The surface this nanobody covers on the YwqK family antitoxin of Ruminococcus albus is a stretch of beta strands and their adjoining loops, where aromatic side chains lie among charged ones. Every structure and outcome here is a computed prediction, and none comes from an assay.

Target sequence: MKPSEIDVLSKEYVIEHGTEFHGEEICWGGDYGDLVCSSEGVPFTGLLFELYRNGNLAYYSYYEKGRQHGLSIRFHVSGNIESCGVFAGGFPVGKSYEWYDSGKLKLIRDHYKNDYHYKYTEYDENEDIVRQGEA

Starting nanobody: QVQLVESGGGLVQAGGSLRLSCAASGFTYDPRLTWWYRQAPGKEREWVAAINSLTDSTWYADSVKGRFTISRDNAKNTVYLQMNSLKPEDTAVYYCNVIESGPFLPSYNYWGQGTQVTVSA

The two are predicted to dock like this:
């Protein structure tokens, strides 16, 4: 999968419609910091994001009741896509992808049980497979 | 292997200052968040401060706001806690805590061994 095949939200859209993770407005909650919550302790539902110091988008993720649910995208500090995948109820589902900053594929995980079990293929920047396996 | 090593603790009089360090190594994914916690004898461990290593956002417990400053040195892979205007109630063992979270992977929780801070009246 190439980065150009992903329908990525713009930084402007994410800032306008999302909520920035910040210690005053959005924080860690739950007994062990396992939930994302409002400052009032209510489990967060919505689009969450953070910015790098240079102003580039660091990630955006959809949350439901304090756990990731929906699309989750991370970016390199350059603004190029770093990873993409989908969560359901806080667990990864289907395939997730990572890319080098060059845009070349780095890693595919197949979350075949829709949880943290996966099969993987890892590539170097020459697009050659360097490791395969499962966890 | 992951290691977190705290240092910089010691004995100081009330009103004094100390700077704690948390040196980190061995992570596959650079930790996004680093926390400082403290635990006084006979008390539960309490959160003190946090920094996001990707964004440099910082957060503080109300009890230390305005007195403590958390910061990071990327070149040394080290997080600091500058503690000013120290009070006897700040006496505790201070721990750094890191959660390593790679994309679409479970989180792993790591703790340092702690450094003692003693503030005399």
């Amino acid at each position: 999968m190439k980065p150009s095949e992903i329908d990525v939200l713009s930084k402007e859209y994410v800032i306008e419609h999302g909520t920035e993770f910040h210690g005053e407005e959005i924080c860690w909650g739950g007994d062990y910091g396992d939930l994302v919550c409002s400052s009032e302790g209510v489990p967060f539902t919505g689009l969450l994001f953070e910015l790098y110091r240079n102003g580039n988008l660091a990630y955006y993720s959809y949350y439901e009741k304090g756990r990731q649910h929906g699309l989750s995208i991370r970016f390199h500090v350059s603004g190029n896509i770093e990873s993409c995948g989908v969560f359901a109820g806080g667990f990864p589902v289907g395939k997730s992808y990572e890319w080098y900053d060059s845009g070349k594929l780095k890693l595919i995980r197949d979350h075949y049980k829709n949880d943290y079990h996966y099969k993987y293929t890892e590539y170097d920047e020459n697009e050659d497979i360097v490791r395969q396996g499962e966890a | 292997q992951v290691q977190l090593v705290e240092s910089g603790g010691g004995l100081v009089q009330a009103g004094g200052s100390l700077r704690l360090s948390c040196a980190a190594s061995g992570f596959t994914y650079d930790p996004r968040l680093t926390w400082w916690y403290r635990q006084a004898p006979g008390k539960e461990r309490e959160w003190v401060a946090a920094i996001n290593s990707l964004t440099d956002s910082t957060w503080y417990a109300d009890s230390v706001k305005g007195r403590f400053t958390i910061s990071r040195d990327n070149a040394k892979n080290t997080v600091y806690l500058q503690m000013n205007s120290l009070k006897p109630e700040d006496t505790a063992v201070y721990y750094c805590n890191v959660i390593e979270s790679g994309p679409f992977l479970p989180s792993y929780n790591y703790w340092g061994q702690g450094t003692q801070v003693t503030v005399s009246a």

Residues are numbered sequentially along each chain, not by an antibody scheme. At the start, the binder's CDR3 lies against the target's strands around Ser83, CDR2 reaches the target's Glu50 and Arg53, and CDR1 makes polar contacts. Edited residues always belong to the binder.

The first candidate changes Asn52 to His, Trp59 to Tyr and Phe104 to Trp. In CDR2, Asn52 hydrogen-bonds to the target's Glu50 and Trp59 rests on its His22 and Gly23. In CDR3, Phe104 nestles among the target's Ser72, Cys84, Gly85, Phe87, Pro92 and Ser96. The candidate ranks far lower than the start, with no reliable placement on the target. An indole may overfill the Phe104 site, though either other edit could be responsible.

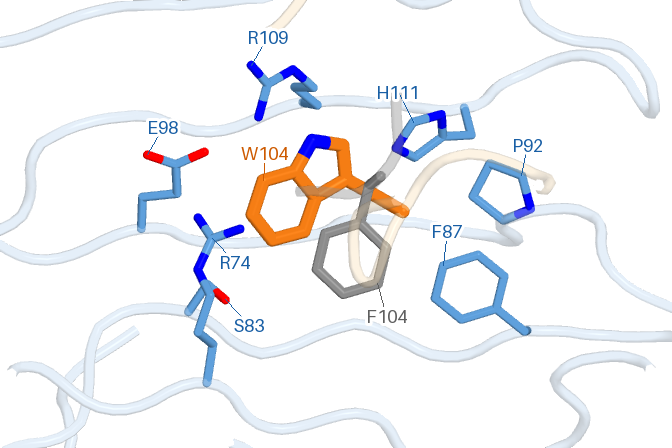
Phe104 to Trp near the target's Phe87, Pro92 and Arg109, with the old side chain gray, the new one orange and target residues blue. Only one of the repeated predictions is pictured each time, with dashes for its possible hydrogen bonds; the discussion ignores those that don't recur across predictions.

Next come Thr55 to Tyr, at a CDR2 residue lying against the target's Glu50, and Phe104 to Tyr. This pair also ranks far lower. Its position is uncertain, so one can only suggest that a hydroxyl is awkward to bury at 104, or that a ring crowds position 55.

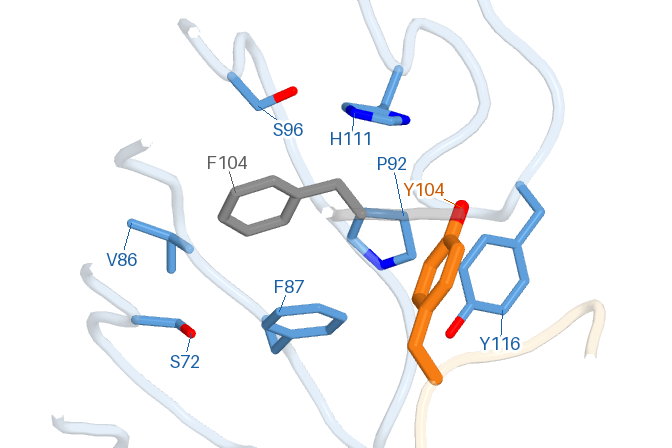
Phe104 to Tyr, overlaid on the earlier pose, with the target's Ser72, Phe87 and Pro92.

The third candidate combines Leu54 to Ile, Thr55 to Asn and Pro106 to Thr. The original residues touch the target's Tyr52, Glu50 and Tyr116, respectively. It ranks far lower and finds no dependable pose. Altered side-chain shapes in CDR2 may spoil the fit, and losing proline may loosen CDR3.

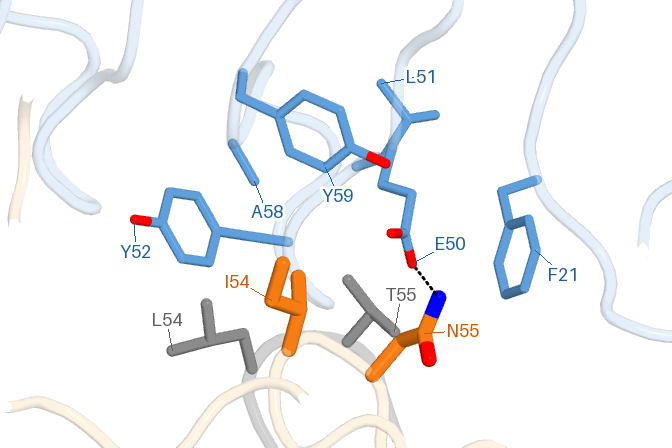
Leu54 to Ile and Thr55 to Asn beside the target's Glu50, Tyr52 and Tyr59.

Pro103 to Arg and Phe104 to Ser alter neighbours in CDR3. Pro103 sits against the target's Arg74, Ser83 and Glu98, and its backbone hydrogen-bonds to the target's Arg109. The result ranks far lower, without a trustworthy pose. Serine would leave much of the ring's space empty, which could mask any effect of the arginine.

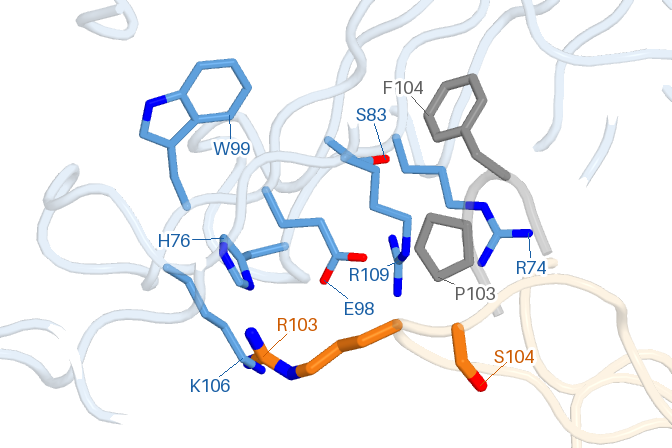
Phe104 to Ser and Pro103 to Arg, overlaid on the earlier pose, near the target's Arg74, Ser83 and Glu98.

Another candidate pairs Phe104 to Ile with Asp56 to Thr, removing a CDR2 salt bridge to the target's Arg53. It ranks lower, though less drastically, and its placement remains unresolved. Isoleucine keeps the hydrophobicity but perhaps not the flat shape the site suits; the lost charge may matter too.

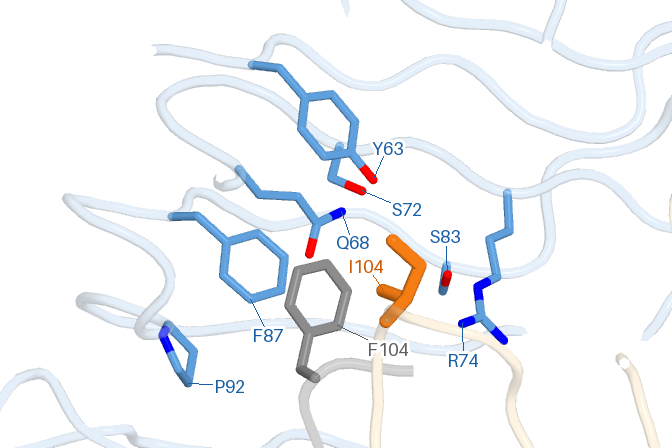
Phe104 to Ile, overlaid on the earlier pose, among the target's Ser72, Phe87 and Pro92.

The sixth candidate makes Tyr29 to Phe and Arg32 to Pro in CDR1, and Ser101 to Asn in CDR3. Tyr29 hydrogen-bonds to the target's Arg109, Arg32 forms a salt bridge with its Glu50, and Ser101 grazes its Arg74. The ranking is lower, with no convincing pose. Both CDR1 edits remove polar partners, and proline may also distort that loop.

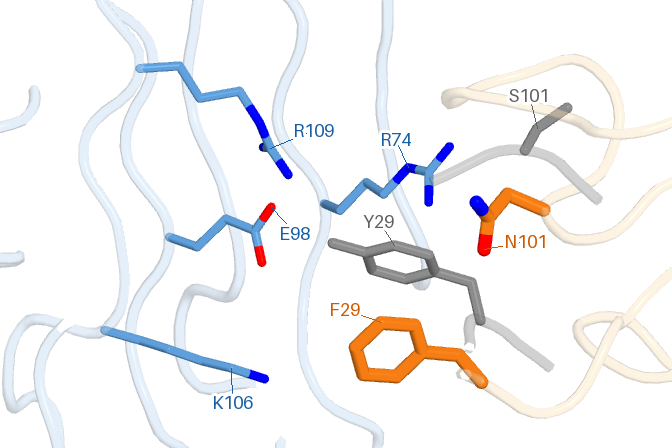
Tyr29 to Phe and Ser101 to Asn, overlaid on the earlier pose, near the target's Arg74 and Arg109.

Pro103 to Lys revisits the spot beside the target's Glu98, together with Tyr108 to Lys at a CDR3 position lacking any steady contact. This candidate ranks higher and becomes the best design so far, carrying both lysines forward. Lys103 keeps the backbone hydrogen bond and forms salt bridges with the target's Glu82 and Glu98, which plausibly outweigh its closeness to the positive Arg74. Lys108 finds no steady partner, although its contribution is not tested alone. Elsewhere, the binder's Thr55 gains a hydrogen bond to the target's Glu50, while its Tyr29 loses one.

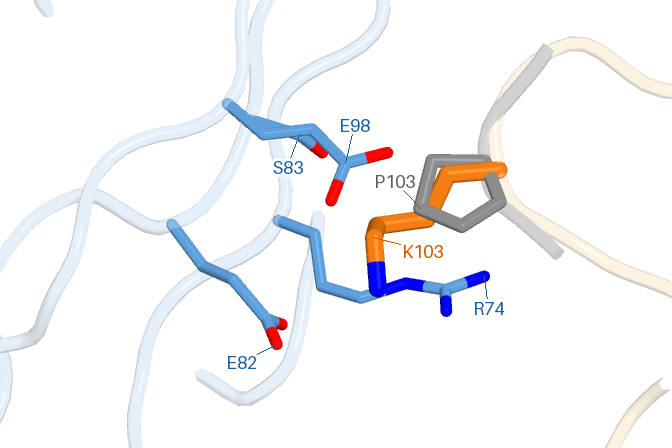
Pro103 to Lys with the target's Arg74, Glu82, Ser83 and Glu98.

From this design, Trp35 to Ile, Phe104 to Asn and Asn109 to Leu are tried together. Trp35 of CDR1 touches the target's Ile26 and hydrogen-bonds to its Gly23 backbone, Phe104 occupies its usual site, and Asn109 of CDR3 leans on the target's Trp28. The candidate ranks far lower and cannot be placed with confidence. Removing two interface rings at once probably costs too much packing.

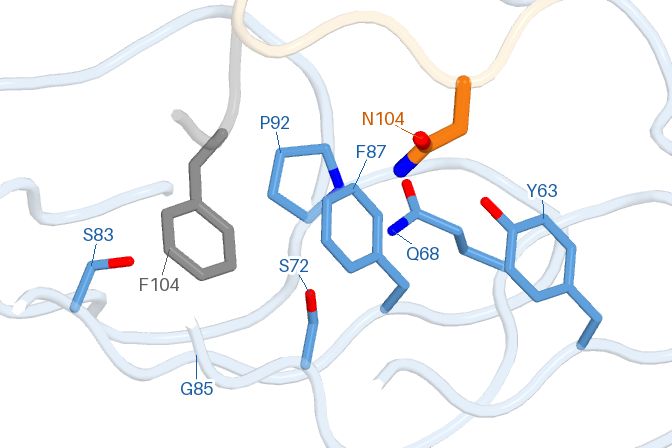
Phe104 to Asn, overlaid on the earlier pose, near the target's Gly85, Phe87 and Pro92.

Lys103 to Pro and Lys108 to Tyr restore the starting residues, giving up the glutamate salt bridges, while Ser107 to Asp changes a CDR3 residue that brushes the target's Gly33. The combination ranks far lower, and no clear pose emerges. Since only Asp107 separates it from the start, which does have a pose, the aspartate is suspect, perhaps repelled by the target's Asp34.

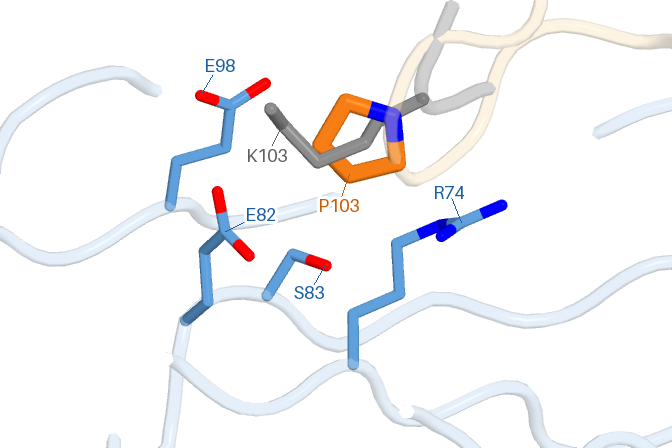
Lys103 to Pro beside the target's Arg74, Glu82 and Glu98.

The tenth candidate has Leu33 to Phe, Trp59 to Ser and Lys108 to His. Leu33 of CDR1 contacts the target's Phe21, Trp59 covers its His22 and Gly23, and Lys108 has no regular partner. It ranks lower. Phe33 extends to the target's His22 and Gly23, but Ser59 only skims that loop, and His108 stays out of steady contact. The binder's Thr55 and Asp56 also lose contacts, suggesting that CDR2 sits less well without the tryptophan.

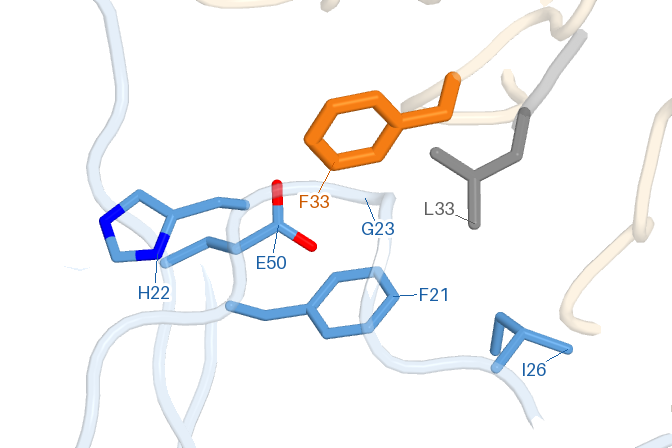
Leu33 to Phe with the target's Phe21, His22 and Gly23.

Ser57 to Tyr, Ser107 to Tyr and Asn109 to Tyr replace small residues. The serines lightly touch the target's Glu50 and Gly33, respectively, and Asn109 meets its Trp28. This candidate ranks far lower, with no credible placement. The added bulk may not fit, but no single tyrosine can be blamed.

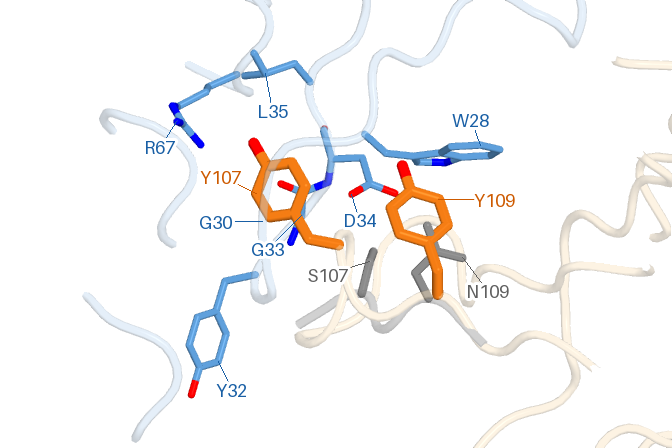
Ser107 to Tyr and Asn109 to Tyr, overlaid on the earlier pose, near the target's Trp28, Tyr32 and Asp34.

The next edits are Asn52 to Arg, Asp56 to Gly and Lys103 to Phe, at residues contacting the target's Glu50, Arg53 and glutamate pair, respectively. Together they rank lower. Arg52 forms a salt bridge with the target's Glu50 and also reaches its Phe21 and Tyr59, while Gly56 makes a backbone hydrogen bond to its Arg53. Phe103 turns toward the target's Tyr59, Ser72, Ile73 and Arg74. These gains apparently fail to repay the loss of the lysine and aspartate side chains.

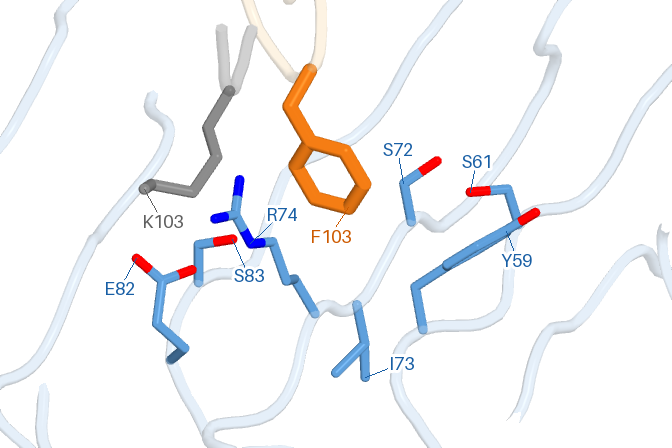
Lys103 to Phe with the target's Tyr59, Ser72, Ile73 and Arg74.

Lys103 to Phe is then paired with Pro31 to Asp, at a CDR1 position with no steady contact. The candidate ranks about level with the best design so far, and neither edit is kept. Phe103 packs as in the previous candidate, and Asp31 forms a salt bridge with the target's Arg74. That bridge and the ring's packing may offset the lysine's lost interactions.

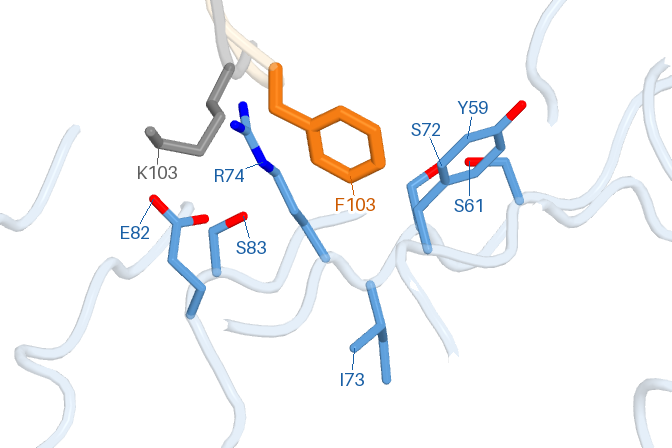
Lys103 to Phe near the target's Tyr59, Arg74 and Glu82.

Asn52 to Arg returns with Ser57 to Arg and Asn97 to Lys. Asn52 and Ser57 lie by the target's Glu50, and Asn97, at the base of CDR3, touches its Trp28. Ranking higher, this becomes the best design so far, with all three edits retained. Arg52 forms a salt bridge with the target's Glu50 and Arg57 with its Glu20, whereas Lys97 only brushes its Asp34. Positive charge facing this acidic region is the likely benefit, though the edits are not separated.

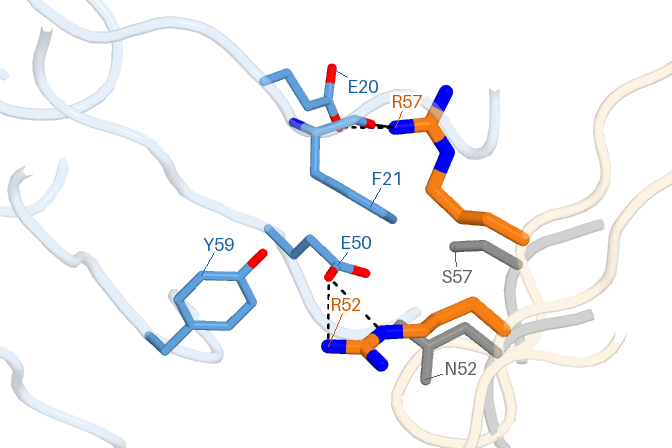
Asn52 to Arg and Ser57 to Arg with the target's Glu20, Phe21, Glu50 and Tyr59.

That design then receives Pro31 to Asp, Lys97 to Asn and Ser107 to Pro. Here Pro31 rests on the target's Arg74, Lys97 is barely engaged, and Ser107 has no steady contact. The candidate ranks far higher, and all three edits stay. Pro107 packs against the target's Tyr32, Asp34 and Tyr116, and may stiffen CDR3. Asp31 only grazes the target's Arg74, and Asn97 its Trp28, but the binder's Asp30 now forms a salt bridge with that arginine, despite lying near the target's Glu82. Both changes in contact could contribute.

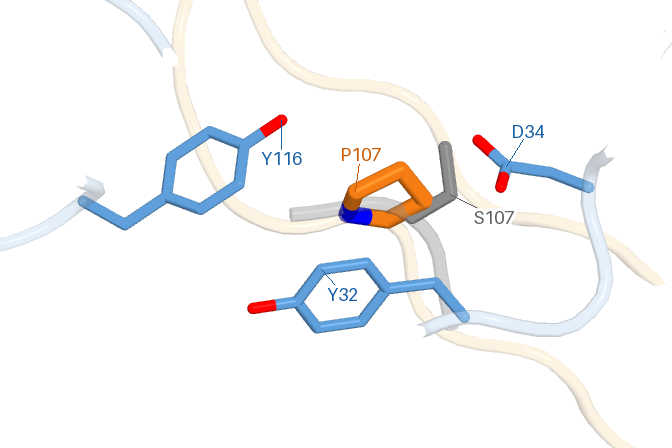
Ser107 to Pro against the target's Tyr32, Asp34 and Tyr116.

This last candidate is the best overall, ranking far higher than the start with a confidently predicted interface. It carries Asp31, Arg52, Arg57, Lys103, Pro107 and Lys108.

Final nanobody: QVQLVESGGGLVQAGGSLRLSCAASGFTYDDRLTWWYRQAPGKEREWVAAIRSLTDRTWYADSVKGRFTISRDNAKNTVYLQMNSLKPEDTAVYYCNVIESGKFLPPKNYWGQGTQVTVSA

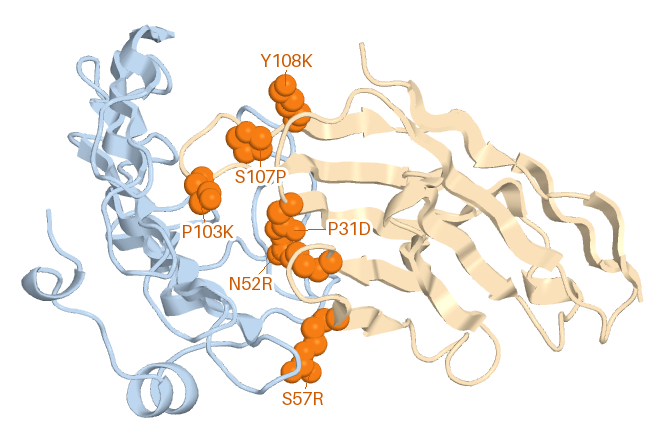
The final complex, with the target pale blue, the binder pale orange and side chains that differ from the start as orange spheres.

For this target, the predictions favor a CDR3 with phenylalanine at 104, leucine at 105 against the target's Arg109 and Tyr118, and prolines at 106 and 107 against its Tyr32 and Tyr116. Around these they favor matched charges: Lys103 for the target's Glu82 and Glu98, Arg52 for its Glu50, and an acidic CDR1 residue for its Arg74. The binder's Trp35 and Trp59 cover the target loop around Gly23. Arg57 is less certain, since its salt bridge is not among the final contacts. The changes to avoid are replacing Phe104, shrinking those tryptophans, and placing aspartate at 107 or added bulk at both 107 and 109. Every candidate with such a change ranks lower, though each also carries other edits.